Side-chain substitutions in a minibinder against an ABM domain protein

We start with a minibinder of 67 residues, set against an ABM domain-containing protein from Bacteroidota. Its N-terminal segment runs alongside a strand of the target, its third helix lies across a surface built from target helices and that same strand, and its first helix covers a neighboring loop.

The target sequence, which may be one domain of the full protein: MSIYLTVVVKAKPEHQQEIKTLLYSLPELSKKEEACIEYDVHQSIDDENTFILNEKWESVDGLDLHNDQSYSKEFFASFDKLQEQPIIYRSK

The starting design: QEVSDFRGAEAAFNMYEAFKRGEGKSAEEYAAIIRRLRRESDERMDRIFAEAYLDLLLREAARRAAQ

Predicted structure:
């Protein structure tokens, strides 16, 4: 029923701080959503441009509502500042 | 656990990067390719990511055309 996400985001070096600020703002906003069970952001010790998001949602429908939020869309609009598309692992 | 296969988003990223380098196709040709890949994807997140790169490509193309 619930779904776990592990998301790997690699910022371009020249945009690292901007992406860090954006990503670290997401847990507080996301945790207000009824379906959000967990939302944590960590910076990689081995590569400071790499961030790891650990998310847990009550359902796929809840995750879909999350992806419609303005702050989610703001993250999508920042994809030109990443080295590559975000990599997502979905688990149950 | 499962690893998502975001082929549409991966291709969209590559098309956007190629467009920025000024190689190969027109913005319209790249956009058409991305729209097709997005339309054919069975994964909602893949479609969302592909659309993000499409929007970025179209915005850059409009910026250049206004030069």
């Amino acid at each position: 029923m619930s779904i776990y996400l592990t998301v790997v985001v690699k910022a371009k070096p020249e945009h690292q701080q901007e992406i860090k600020t954006l990503l670290y703002s997401l847990p507080e906003l996301s945790k207000k959503e009824e379906a959000c069970i967990e939302y944590d952001v960590h910076q990689s010790i081995d590569d400071e441009n790499t961030f790891i998001l650990n998310e847990k949602w009550e359902s796929v429908d809840g995750l879909d509502l999350h992806n419609d939020q303005s702050y989610s869309k703001e993250f999508f609009a920042s994809f030109d500042k990443l080295q590559e598309q975000p990599i997502i692992y979905r688990s149950k | 656990q499962e690893v998502s296969d975001f082929r549409g988003a991966e291709a969209a990223f590559n098309m956007y990067e190629a467009f920025k380098r000024g190689e190969g196709k027109s913005a319209e040709e790249y956009a058409a390719i991305i729209r097709r890949l997005r339309r054919e994807s069975d994964e909602r997140m893949d479609r969302i990511f592909a659309e993000a790169y499409l929007d970025l490509l179209l915005r850059e193309a409009a910026r250049r055309a206004a030069q």

Nothing here has been tested at the bench, so the structures and all the effects on binding are a model's predictions.

At the N-terminus, binder Glu2 and Ser4 make backbone hydrogen bonds with target Arg90 and Ile88. On the third helix, binder Ile48, Phe49, Ala52, Tyr53 and Leu56 gather around target Phe76 and Phe79, while on the first, binder Phe13 meets target Gln83 and Glu84 and binder Tyr16 meets target Asp80. Salt bridges link binder Glu43 to target Arg90, and binder Arg44 to target Asp64 and Asp68. Each trial makes a substitution in the binder and compares it with the parent sequence, meaning the best design up to that point.

1. I48S is disfavored by the calculation. In the parent sequence, this isoleucine on the third helix rests against target Asn67 and Phe76. With serine, the model cannot place the binder reliably, so we have no new contacts to inspect. A small polar side chain is presumably a poor substitute for branched hydrocarbon beside an aromatic ring, and we keep Ile48.

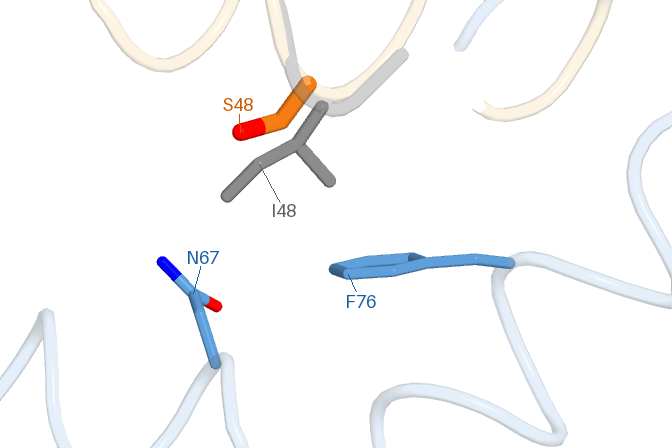
I48S, with the old side chain in gray, the new one in orange, and target Asn67 and Phe76 in blue. Here and below, any dashes link polar atoms that lie close in one sampled model; the text counts only contacts that most of the models share.

2. F49L, one residue along, gives a predicted loss. Binder Phe49 reaches target Phe76, Phe79, Pro86 and Ile88, spanning the space between helix and strand. Leucine is also hydrophobic, but its complex is too uncertain to read. The likely difficulty is that it lacks the reach and flat face of the ring. Phe49 stays.

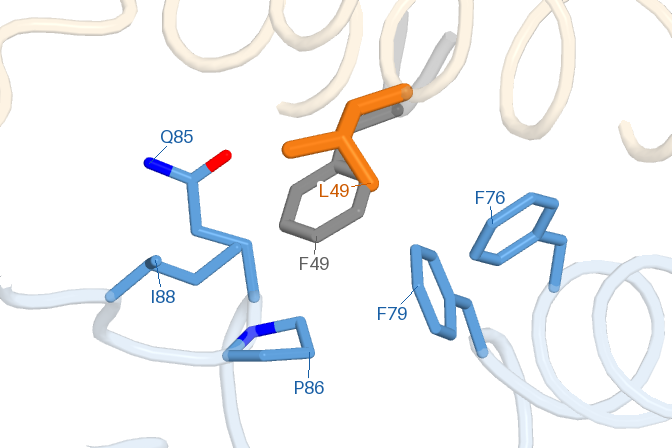
F49L among target Phe76, Phe79, Gln85, Pro86 and Ile88.

3. With I48A, predicted binding is much weaker. Alanine offers only a methyl group where isoleucine meets target Asn67 and Phe76, and no dependable arrangement emerges. Since both small replacements lose ground, missing bulk is a better explanation than polarity alone. The contacts do not tell us why alanine fares worse than serine.

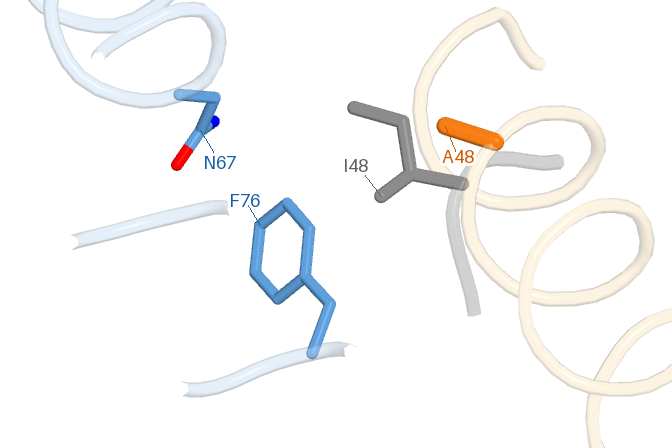
I48A beside target Asn67 and Phe76.

4. L56Y brings a large predicted loss. Binder Leu56, farther along the third helix, lies against target Phe79 and Asp80. Tyrosine might seem a reasonable partner for a ring and a carboxylate, yet the model finds no convincing placement for this variant. Perhaps the longer, rigid side chain does not fit. The parent sequence is unchanged.

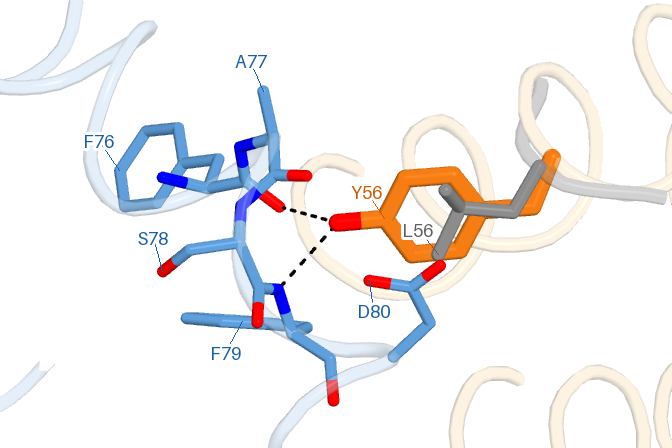
L56Y with the target stretch from Phe76 to Asp80.

5. F49A is strongly disfavored by the calculation. It removes the whole ring that touches target Phe76, Phe79, Pro86 and Ile88, and leaves the binder's position in doubt. Phenylalanine now ranks above both leucine and alanine, with the smallest residue costing the most, as we would expect if this hydrophobic site needs filling.

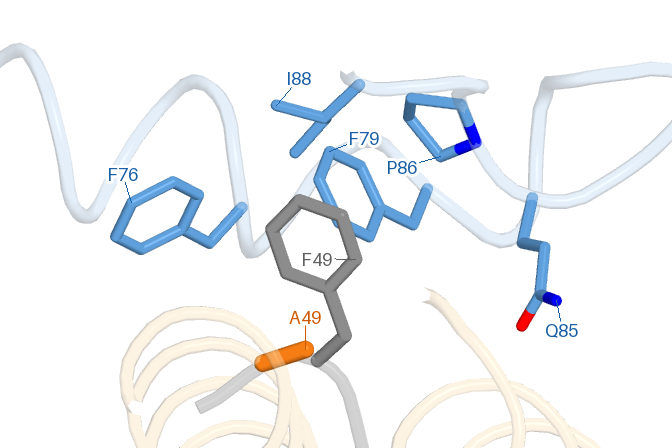
F49A with target Phe76, Phe79, Gln85, Pro86 and Ile88.

6. For F6M, the predicted effect is positive. Binder Phe6, in the N-terminal segment, sits against target Ile88, whereas methionine only grazes target Gln85 and Ile88. A flexible side chain may be easier to accommodate here, but these light contacts do not account for the gain. Met6 enters the parent sequence.

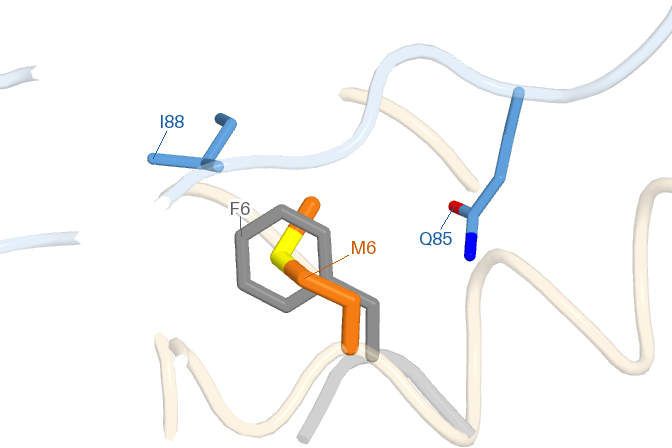
F6M near target Gln85 and Ile88.

7. V3K is favored by the calculation. Binder Val3 touches target Tyr89, and lysine keeps that contact while extending to target Ile87. Alternate residues of a strand point the same way, so the long hydrocarbon stem of lysine can plausibly lie across both, with its charge left in water. Elsewhere, binder Met6 settles against target Ile88, and binder Arg44 loses its salt bridge to target Asp68. We carry Lys3 forward.

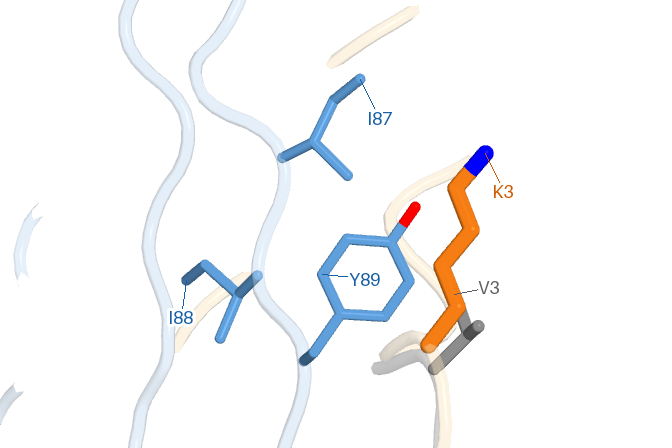
V3K alongside target Ile87, Ile88 and Tyr89.

8. Y16L makes predicted binding stronger. Both side chains reach from the first helix to target Asp80, so the visible differences lie around them. Binder Phe13 picks up target Leu82 and Gln85, and binder Lys20 forms a salt bridge with target Asp80. In exchange, binder Met45, Phe49 and Ala52 lose contact with target Asn67, Pro86 and Phe79, respectively. One reading is that the smaller leucine lets the first helix sit more snugly, at some cost to the third. Leu16 is retained.

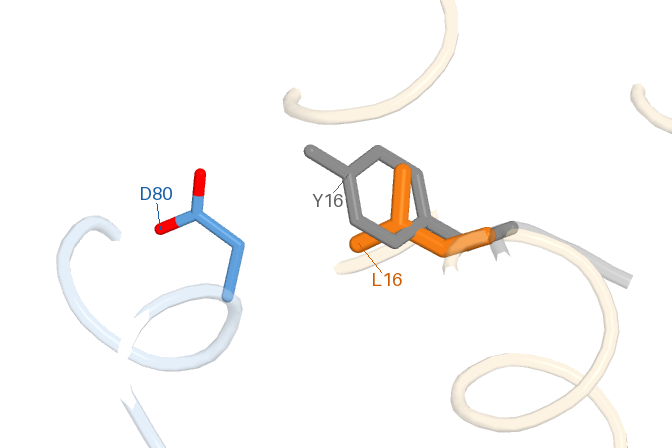
Y16L next to target Asp80.

9. S4V yields a predicted gain. In the parent sequence, binder Ser4 touches target Ile88, shares a backbone hydrogen bond with it, and also hydrogen bonds to target Arg90. Valine preserves the backbone bond and leans on both residues, giving up the hydrogen bond to the arginine. Binder Phe49 also loses a contact with target Gln85. Valine's preference for an extended backbone and its extra nonpolar surface probably outweigh those losses, and Val4 joins the parent sequence.

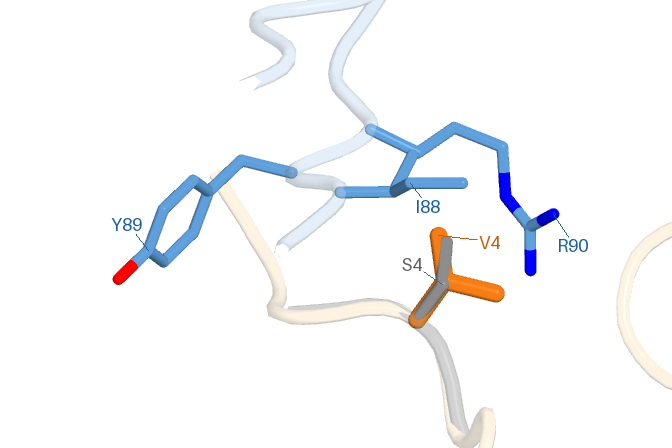
S4V against target Ile88, Tyr89 and Arg90.

10. The predicted effect of L56K is negative. Binder Leu56 at this stage contacts target Ala77, Phe79 and Asp80. Lysine still touches the alanine and the aspartate, adding a hydrogen bond to the backbone of the first and a salt bridge to the second. However, it lets go of target Phe79, and binder Leu16 parts from target Asp80. Polar bonds must compete with water, and here they apparently do not repay the lost packing. We keep leucine.

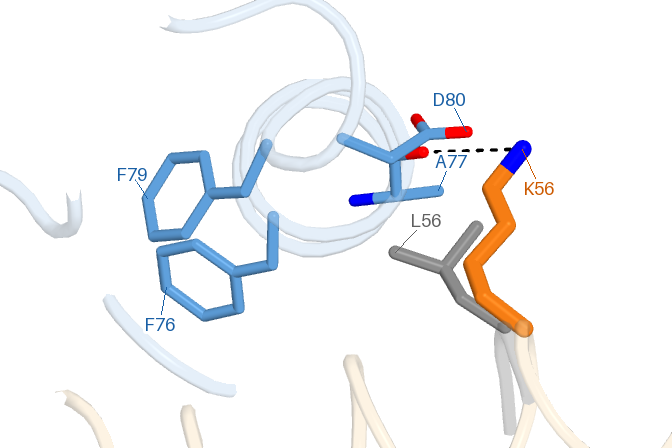
L56K with target Phe76, Ala77, Phe79 and Asp80.

11. M45V leaves predicted binding about where it was. Binder Met45, early in the third helix, touches target Leu5 and Ile88, and the shorter valine reaches only the isoleucine. That suggests the contact with target Leu5 contributes little. With no clear advantage to valine, Met45 remains.

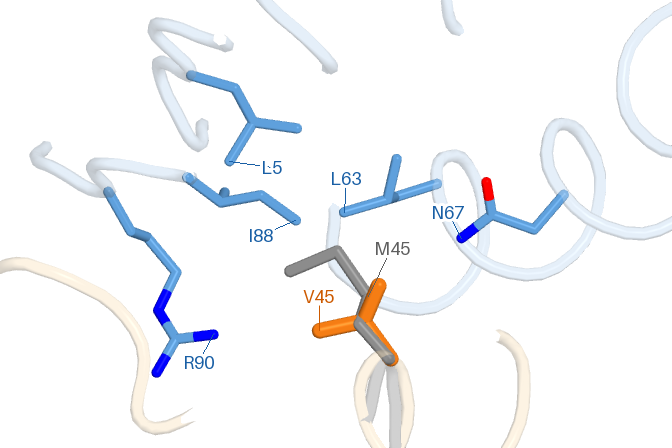
M45V amid target Leu5, Leu63, Asn67, Ile88 and Arg90.

12. L56F has a strongly negative predicted effect. Where leucine fits against target Ala77, Phe79 and Asp80, phenylalanine gives no trustworthy model of the complex. This echoes tyrosine, tried in an earlier parent sequence, and points to the ring itself as the problem, since there is no hydroxyl to blame. Leu56 is kept.

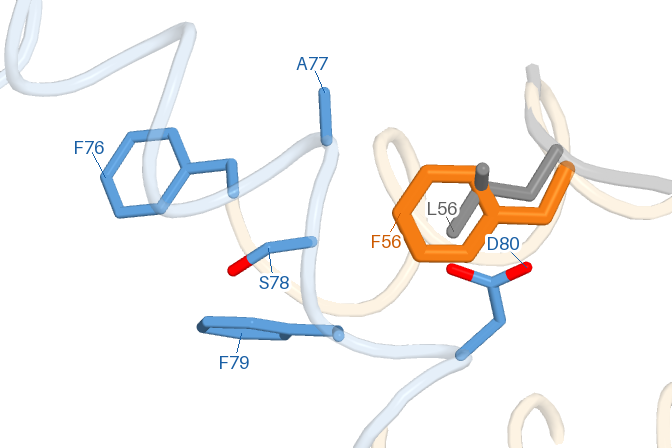
L56F facing target Phe76, Ala77, Ser78, Phe79 and Asp80.

13. The calculation is essentially indifferent to E2N. Binder Glu2 holds target Arg90 through a hydrogen bond between their backbones, and asparagine makes the same bond. Shortening the side chain and removing its charge seem to matter little when the main chain does the work, so the parent sequence stands.

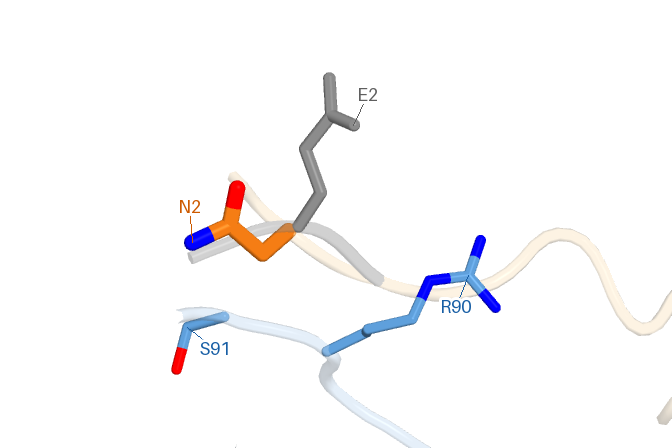
E2N beside target Arg90 and Ser91.

14. E2Q produces no appreciable predicted change. Glutamine has the length of glutamate without the charge, and the backbone bond to target Arg90 again persists. Glu2 stays, although we see no sign that it benefits from having an arginine nearby.

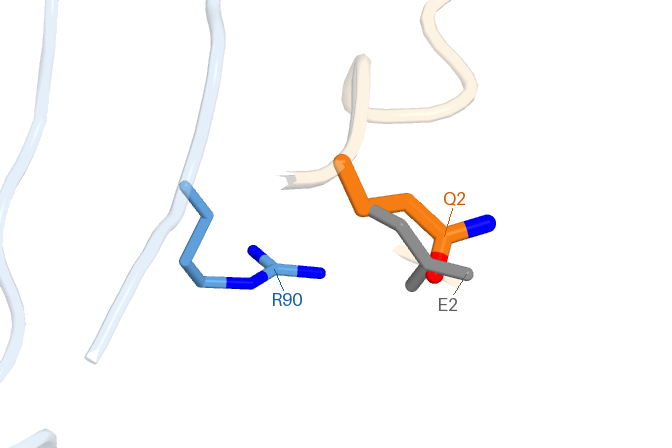
E2Q beside target Arg90.

15. R59K is neutral in the calculation. At this position on the binder's third helix, neither arginine nor lysine makes a lasting contact with the target. The swap conserves the positive charge and appears to leave the interface undisturbed, and it is not carried forward.

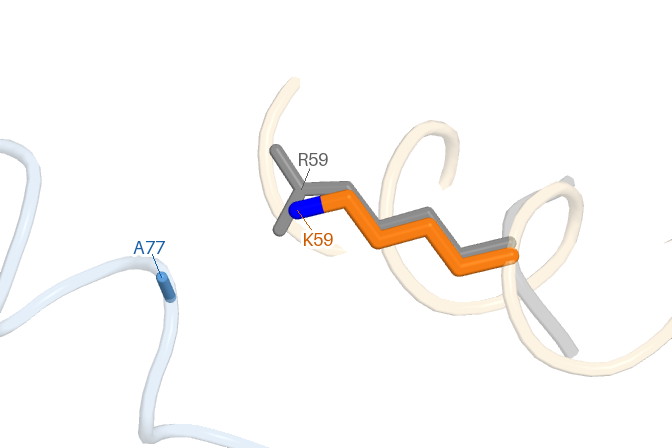
R59K, shown with target Ala77.

16. Predicted binding is far weaker with L16R. Binder Leu16 rests on target Asp80, but arginine, despite its complementary charge, finds no stable partner, and the whole binder shifts. Binder Lys20 loses its salt bridge to target Asp80, while binder Ala9 and Ala52 come away from target Gln85 and Phe76. Taken with the tyrosine result, this suggests that a compact nonpolar residue seats the first helix best. We keep Leu16.

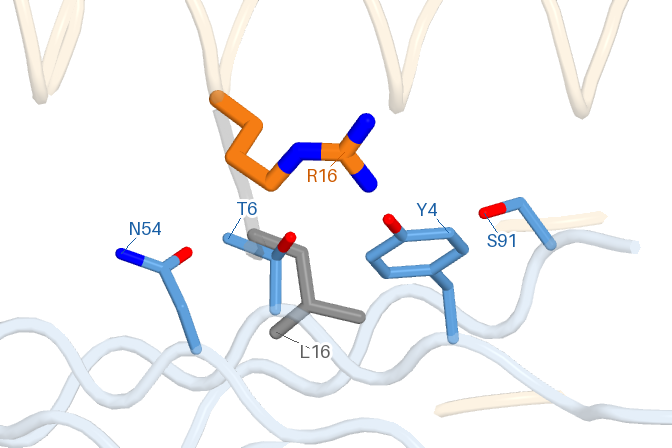
L16R, with the old binder overlaid on the new pose and target Tyr4, Thr6, Asn54 and Ser91 drawn.

17. K20N gives neither a predicted gain nor a predicted loss. Binder Lys20, on the first helix, pairs with target Asp80 but also sits near the positive charge of target Lys12. Asparagine has no persistent contact with the target. An attraction and a repulsion disappear together and may roughly cancel. Lys20 remains.

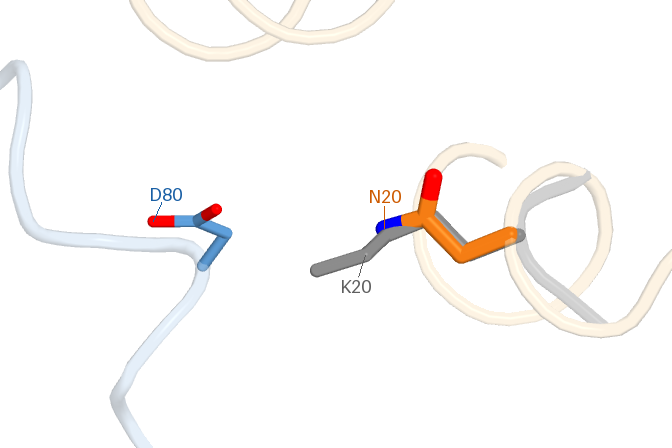
K20N, shown with target Asp80.

18. With Y53L, predicted binding is about the same. Binder Tyr53, on the third helix, touches target Phe79 and Gln85 and hydrogen bonds to the glutamine. Leucine keeps only target Phe79, but binder Met45 and Phe49 regain target Asn67 and Pro86, which may compensate. The parent sequence keeps Tyr53.

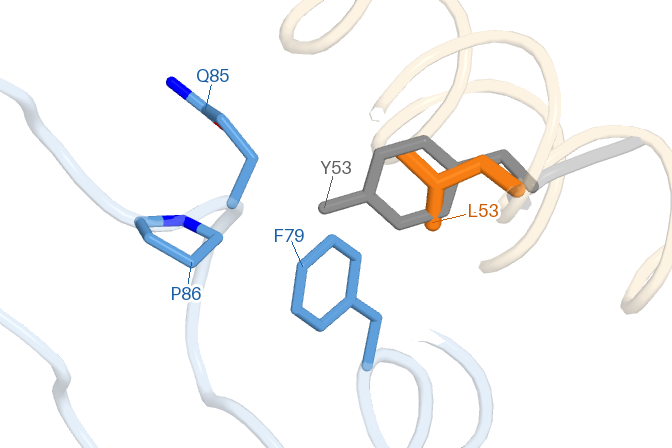
Y53L near target Phe79, Gln85 and Pro86.

The best design overall is V3K+S4V+F6M+Y16L. The calculation favors it over the starting design by a wide margin, and its interface is predicted with confidence.

Its sequence: QEKVDMRGAEAAFNMLEAFKRGEGKSAEEYAAIIRRLRRESDERMDRIFAEAYLDLLLREAARRAAQ

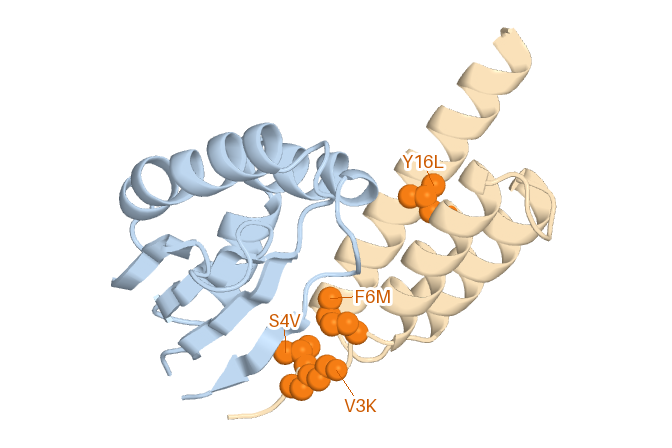
The whole final complex, with the target in pale blue, the binder in pale orange, and the side chains that differ from the start as orange spheres.

So what does this target want from a binder? The predictions favor a well-fitted hydrophobic face over target Phe76, Phe79 and Ile88. Among the residues tried, that means isoleucine at binder position 48, phenylalanine at 49 and leucine at 56. Along the target strand, they favor backbone pairing supported by side-chain packing, with a long lysine at binder position 3, a branched valine at 4, and methionine in preference to phenylalanine at 6. Opposite target Asp80, they favor a compact leucine at binder position 16. Binder positions 2, 20, 45, 53 and 59 tolerate the substitutions tried.

The changes to avoid, according to the predictions, are smaller side chains at binder positions 48 and 49, an aromatic ring at 56, and a positive residue in place of leucine at 16 or 56. Even with target Asp80 right beside those two leucines, the calculation prefers a nonpolar side chain that fits to one of opposite charge.